The binder covers a patch of phosphoribosyl-AMP cyclohydrolase from Streptomyces coelicolor made of β-strands, their adjoining loops and the end of a helix, where aromatic and aliphatic side chains lie among charged ones. The binder is a 63-residue miniprotein that meets this surface with an N-terminal loop and two helices.

Target sequence: MTSSSPTGGGPGRPSALAPEIADRLKRSADGLLPAIAQQYDTGEVLMLGWMDDEALHRTLTTGRCTYWSRSRGEYWVKGDTSGHFQWVKSVALDCDADTVLVKVDQVGAACHTGTRTCFDTDVLLADQ

Starting binder: SLHYYNDPSWVRRIIASYEQLLAESGGKSEATVQRYKRRIAHYKRKLVKAKKRRKAWKAANGQ

The predicted pose of the binder on its target:
Amino acid sequence: MTSSSPTGGGPGRPSALAPEIADRLKRSADGLLPAIAQQYDTGEVLMLGWMDDEALHRTLTTGRCTYWSRSRGEYWVKGDTSGHFQWVKSVALDCDADTVLVKVDQVGAACHTGTRTCFDTDVLLADQ
Amino acid sequence: SLHYYNDPSWVRRIIASYEQLLAESGGKSEATVQRYKRRIAHYKRKLVKAKKRRKAWKAANGQ
């Protein structure tokens, strides 16, 4: 079966996500889960994005880490513009199934500001 | 493991993404350049494995 999933989906819309995964998810009120991207070998936390069911499905099945943009109302594949792709290595749910952890191979900078992680610049309390 | 790491064309795309960074790495530290080279080498080894798996799958599913 080829994937001809609807384009232009969004939270609450039909998704090809496997029912045994979808039935477990504890989504926010707007139908989303936070997704933490972590570098698979170093453990550095790169960024946090948001996924609906279809973004999670695409992440699982394409190996391209895919998010839902609340501000633009569209899916986006990390790196399609910048070339700084997130190649998926593993995907896990936390114990309550309300958060996604995606271990990735982050090519280049994860943050749109050009830093490796989105947490590099504004440190409120430095390592003691 | 994820099935797309068994697809040679998908693994080649990863290699290409790092080769692009390496080609644009003028002014980057030596550590950064070496990291890109190590990533490329790593995925080239995975590409060999993916090609072997594809060939074995084709032989087992003979047409």

Nothing here was measured at the bench: the structures and all effects on binding are a model's predictions. Each step made one or more replacements in the parent sequence, meaning the best design up to that point, and was judged against it.

## Step 1: R39K

R39, in the binder's second helix, formed salt bridges with the target's D41 and D105. The predicted effect of R39K was neutral, and the parent sequence stayed. The binder shifted, with the lysine hydrogen bonding to the backbone of target T81 instead, so the new arrangement may have made up for the lost charge pairs.

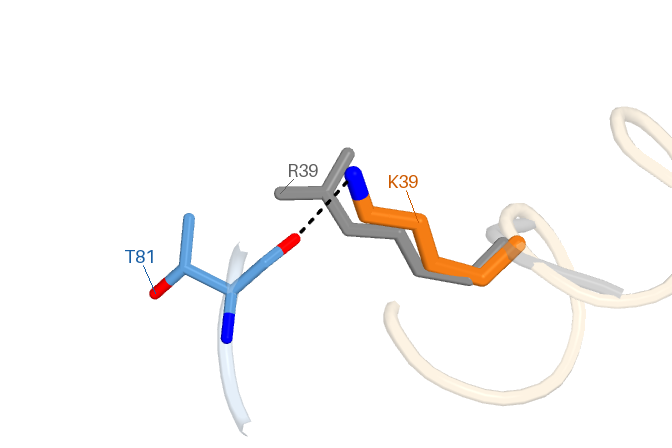
R39K near target T81, with the old binder laid onto the new pose, the old side chain in gray, the new in orange and target residues in blue. The close-ups each come from a single predicted structure, whose polar contacts are dashed; the text counts only contacts that most of the models share.

## Step 2: I14S

I14S removed a first-helix isoleucine that rested against the target's W87. The predicted effect was negative. The binder could no longer be placed reliably, probably because a small polar serine cannot cover the indole ring as a branched hydrocarbon does.

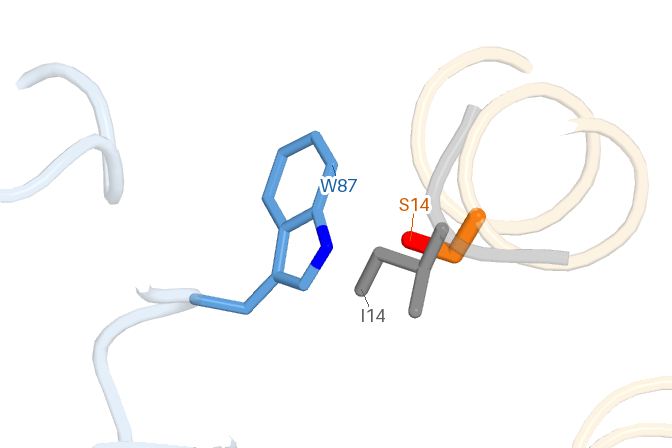
I14S beside target W87, with the variant laid onto the earlier design's pose.

## Step 3: L21S

Farther along that helix, L21S replaced a leucine lying against target V107. This came out neutral in the prediction and was not kept. Serine only grazed V107, and binder S17 lost its contact with target F85 and its hydrogen bond to W87. Gains elsewhere, including a salt bridge from binder R35 to target D41, may have balanced the losses.

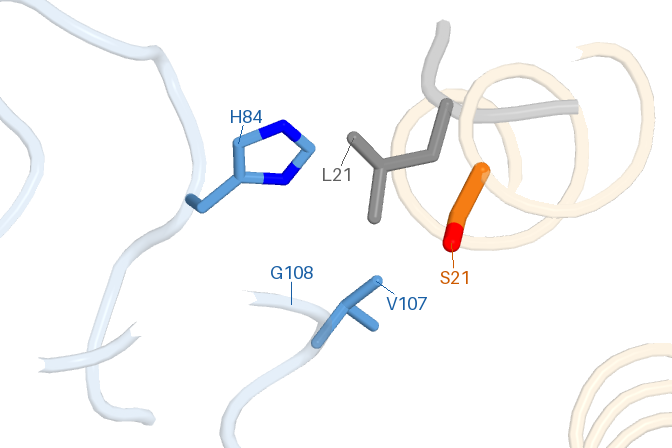
L21S with target H84, V107 and G108.

## Step 4: W10N

The binder's W10 lay against target G63 and W87 and hydrogen bonded to the backbone of T62. W10N had a negative predicted effect and left the binding geometry uncertain. Asparagine can still donate a hydrogen bond, so the broad aromatic surface was probably the greater loss.

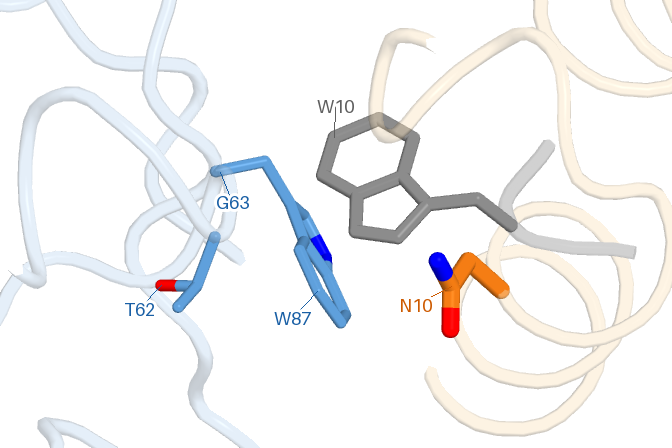
W10N with target T62, G63 and W87.

## Step 5: H42L

H42L changed a second-helix histidine that only brushed the target's Y40 and K89. Predicted binding was essentially unchanged, and histidine stayed. Leucine also just reached Y40, suggesting a position too peripheral to matter much.

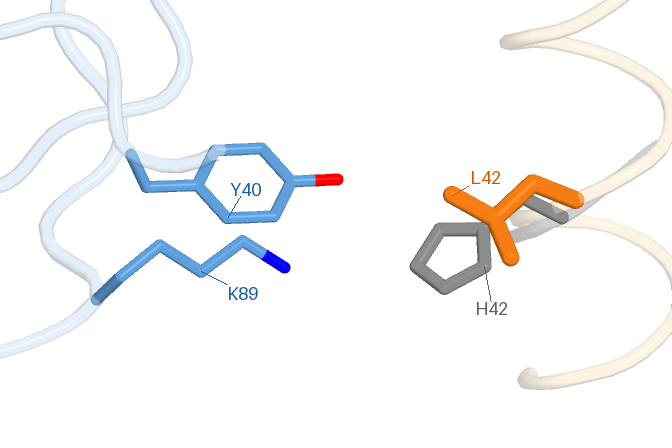
H42L near target Y40 and K89.

## Step 6: Y43K

Next door, binder Y43 hydrogen bonded to target K89 and D105 and leaned on the latter. For Y43K the predicted effect was negative, and no well-defined complex emerged. Lysine might pair with the aspartate, but it lacks the ring and brings positive charge toward K89, either of which could explain the result.

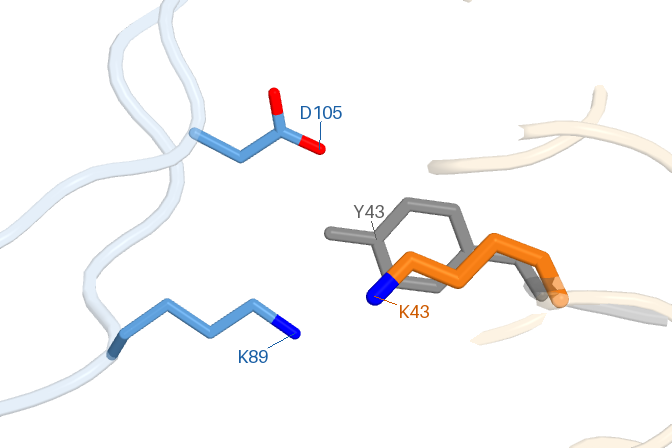
Y43K with target K89 and D105, the variant laid onto the earlier design's pose.

## Step 7: Y18L

Y18L replaced a first-helix tyrosine that hydrogen bonded to target D105 and lay across D105 and V107. The effect on modelled binding was negative, with no dependable placement of the binder. Hydrophobicity alone seems insufficient here, since leucine has neither the reach nor the hydroxyl of tyrosine.

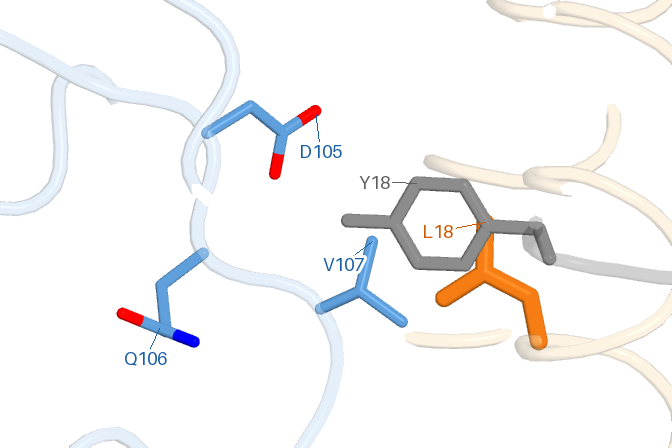
Y18L with target D105, Q106 and V107.

## Step 8: R13S/R39K

R13S/R39K altered two binder arginines: R13, in the first helix close to the target's similarly charged R64, and R39, paired with target D41 and D105. The predicted effect was positive, and this became the parent sequence.

S13 settled against target W87, while K39 kept both salt bridges and added a hydrogen bond to target Y40. Binder R35 also came near target R116, a like charge. Since R39K alone had been neutral, relief of repulsion at position 13 is the likely source of the gain, although R13S was never tried alone and the two may cooperate.

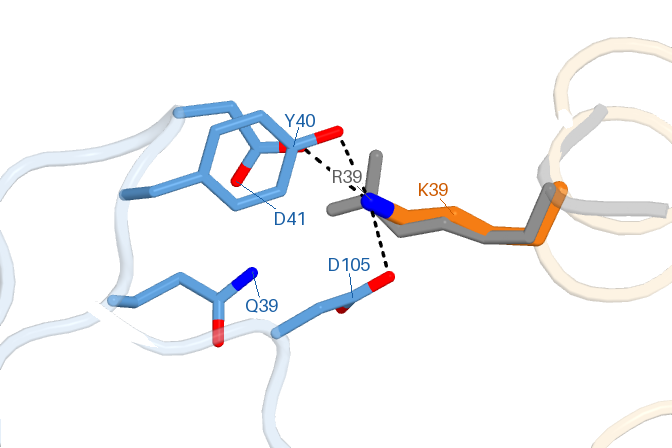
R39K with target Q39, Y40, D41 and D105.

## Step 9: L2F/Y43F

L2F/Y43F changed a loop leucine touching target V88 and K89, together with the tyrosine bonded to target K89 and D105. The predicted effect was strongly negative, and the model found no convincing way to seat the binder. Losing the tyrosine hydroxyl is a plausible cause, but the extra bulk at position 2 cannot be excluded.

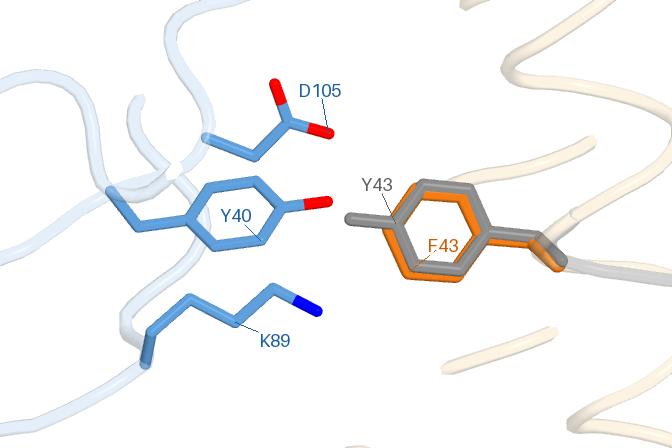
Y43F with target Y40, K89 and D105, the variant laid onto the earlier design's pose.

## Step 10: K46E

K46E reversed a charge in the second helix. This lysine had been near target K89 in the starting design but had no persistent contact in the parent sequence. The replacement was positive in its predicted effect and was carried forward.

Glutamate made no persistent contact either, so any direct benefit was probably longer-range electrostatics. Elsewhere, binder Y4 and W10 gained hydrogen bonds to the target backbone at V88 and G63, respectively, and binder Y43 closed against target K89. Binder L2 and Y5 gave up contacts in exchange.

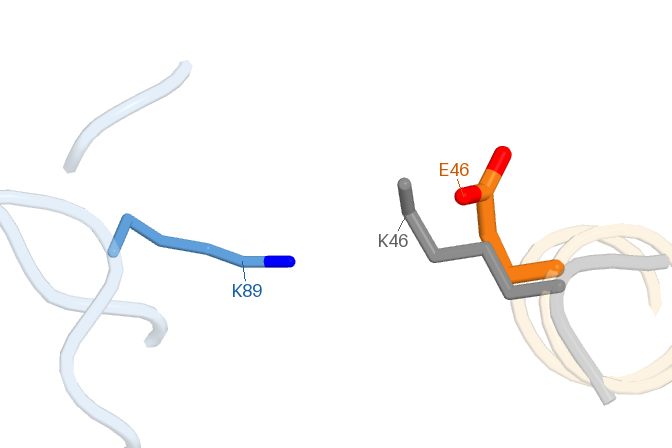
K46E and target K89.

## Step 11: S13L

S13L put a larger, nonpolar side chain where the binder's serine touched target W87. The predicted effect was negative. Leucine still touched W87, but the contacts gained in the previous step disappeared. Being uncharged was apparently not enough at this position, and the added bulk may have disturbed how the neighbors sat.

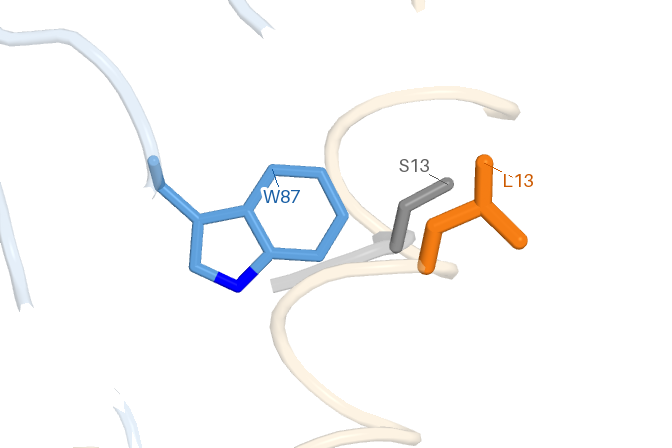
S13L beside target W87.

## Step 12: H3P

In the binder's N-terminal loop, H3 made only glancing contact with target L60. H3P gave a positive predicted effect and joined the parent sequence. Proline had no lasting contact with the target, so the contacts do not explain the gain; it may have stiffened the loop beside binder Y4.

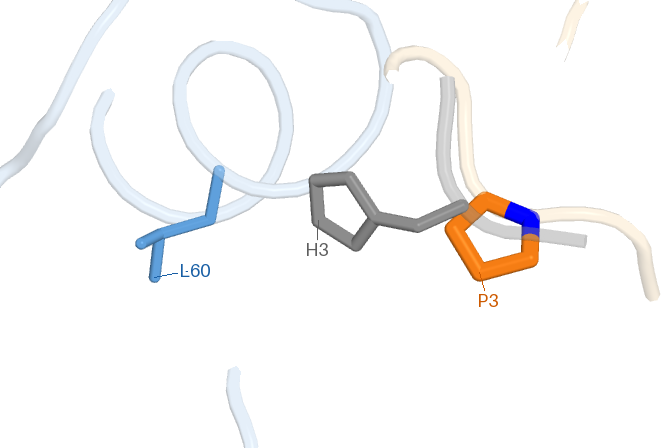
H3P near target L60.

## Step 13: L21A

L21A shortened the binder leucine lying against target V107. Here the predicted effect was positive, and alanine was kept. It scarcely reached V107, and binder S17 lost touch with that valine, but binder Y18 gained a hydrogen bond to the backbone of target Q106. A smaller residue may let the helix settle differently. Serine, also small, had been neutral in an earlier background, perhaps because it favors a helix less than alanine does.

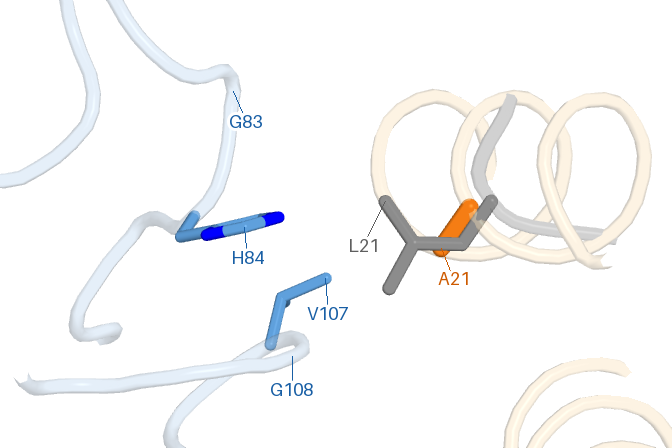
L21A with target G83, H84, V107 and G108.

## Step 14: Y43R

Y43R exchanged the binder tyrosine linking target K89 and D105 for arginine. The result was a large negative predicted effect. Arginine did form a salt bridge with D105, but it also placed its charge close to K89. A neutral hydroxyl, able to both donate and accept hydrogen bonds, probably suits this oppositely charged pair better.

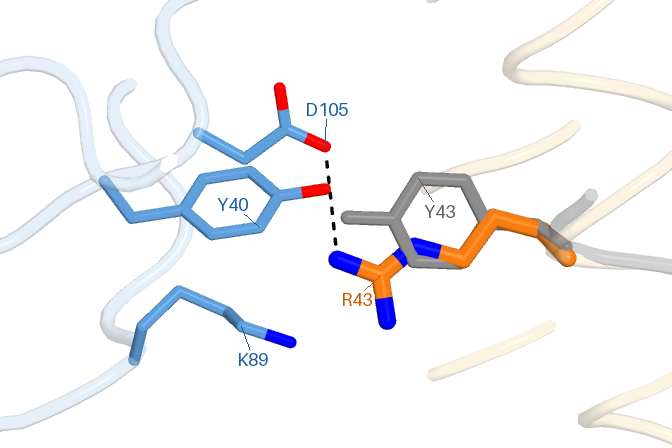
Y43R with target Y40, K89 and D105.

## Step 15: K39A

Binder K39 hydrogen bonded to target Y40 and formed salt bridges with D41 and D105. Trimming it with K39A was strongly negative for predicted binding, and the binder's position became uncertain. As lysine and arginine had performed alike, a long, positively charged side chain seems to be what this acidic patch needs.

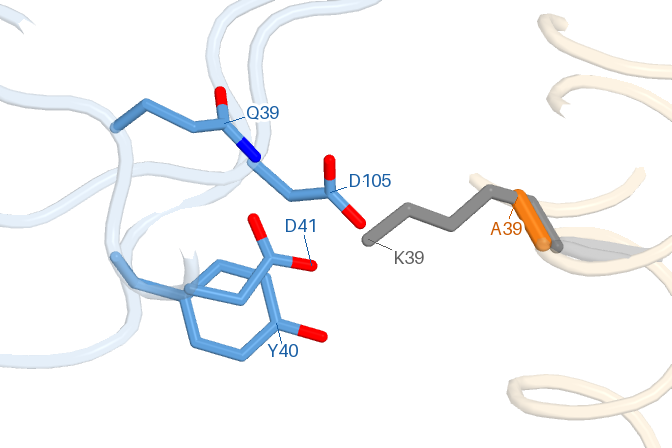
K39A with target Q39, Y40, D41 and D105, the variant laid onto the earlier design's pose.

## Step 16: H42F

H42F placed phenylalanine where the binder's histidine skimmed target Y40. The predicted effect was negligible, so the parent sequence stood. Like leucine before it, phenylalanine hardly engaged Y40, consistent with a tolerant position on the rim.

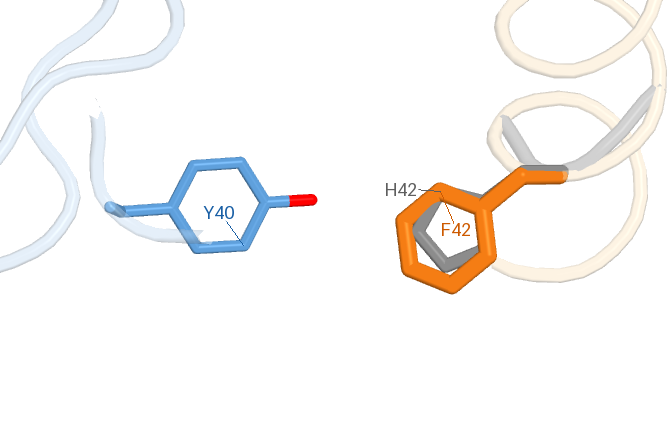
H42F near target Y40.

## Step 17: Y4H/Y18F

Y4H/Y18F replaced two binder tyrosines. Y4 lay over target T61, T62, G63 and V88 and bonded to the V88 backbone, while Y18 rested on target D105 and V107 and bonded to D105 and the Q106 backbone. Together the replacements had a negative predicted effect.

F18 retained the packing but lost the hydrogen bonds. H4 withdrew from G63 and V88 and bonded to the T61 backbone, and nearby contacts rearranged. The missing hydroxyl at position 18 would fit the Y18L result, but either replacement could be responsible.

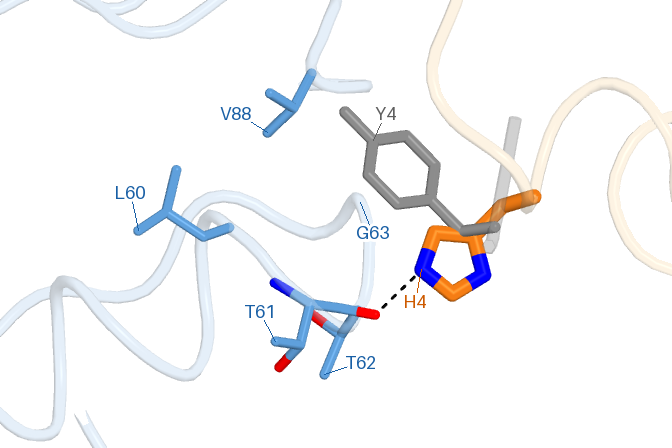
Y4H with target L60, T61, T62, G63 and V88.

## Step 18: Y43K

Y43K was made again in the current parent sequence, where the tyrosine still bonded to target K89 and D105. Its predicted effect was strongly negative. The lysine sat near K89 without forming a salt bridge to D105, and binder Y4 lost its hold on target V88. New hydrogen bonds elsewhere did not compensate. As with arginine, repulsion and the loss of tyrosine's bridging role are the likely reasons.

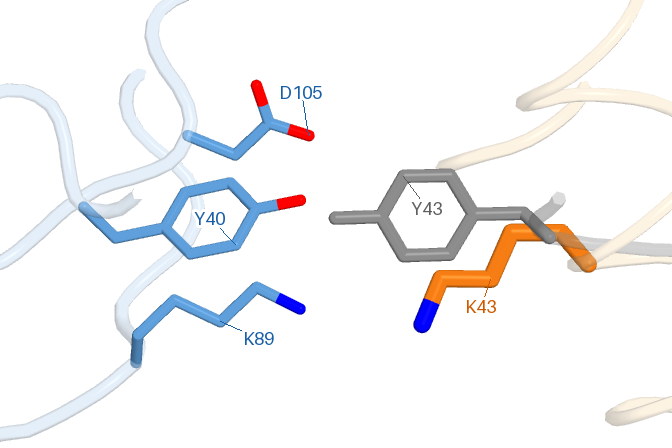
Y43K with target Y40, K89 and D105.

## Step 19: Y4F

Y4F removed the hydroxyl from the loop tyrosine that covered target T61, T62, G63 and V88 and bonded to the V88 backbone. The predicted effect was neutral, and tyrosine stayed. Phenylalanine kept all the packing without the hydrogen bond, which suggests that the ring does most of the work here.

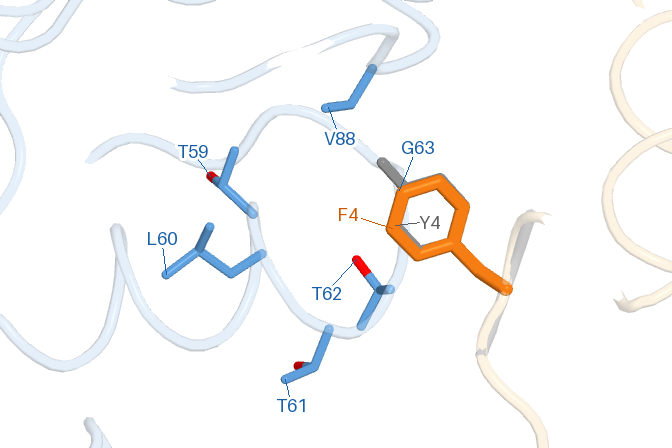
Y4F with target T59, L60, T61, T62, G63 and V88.

## The resulting design and the target's preferences

The best design came from step 13 and carried H3P/R13S/L21A/R39K/K46E. Its predicted binding was far better than that of the starting binder, and its interface was modelled with confidence.

Final binder: SLPYYNDPSWVRSIIASYEQALAESGGKSEATVQRYKRKIAHYKRELVKAKKRRKAWKAANGQ

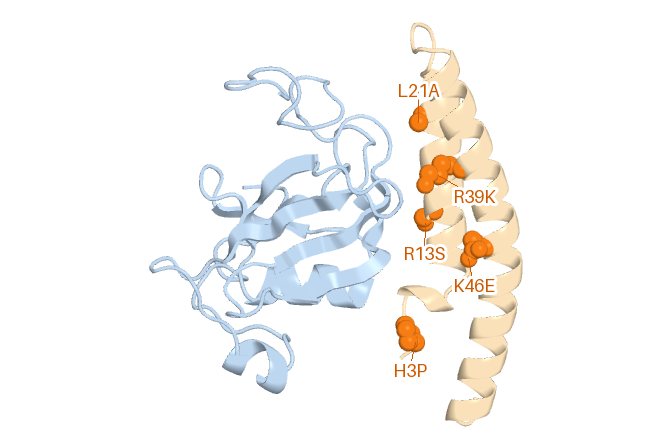
The whole final complex, with the target in pale blue, the binder in pale orange and the side chains that differ from the start as orange spheres.

The predictions favor a binder that covers the target's W87 with nonpolar surface and surrounds its D105 with polar partners. At W87, that means a large aromatic at binder position 10 and a hydrophobic side chain at 14, with binder S17 adding a hydrogen bond. At D105, it means tyrosines at binder positions 18 and 43 and a long cation at 39 that also reaches target D41.

Around this core, they favor a six-membered aromatic ring at binder position 4, proline at 3, a small uncharged residue at 13, alanine at 21 and glutamate over lysine at 46, while 42 tolerated both replacements tried. They argue against shrinking the binder's anchors at 10, 14, 18 and 39, adding bulk at 13, or placing positive charge at 43 beside the target's K89, even when it can form a salt bridge with D105.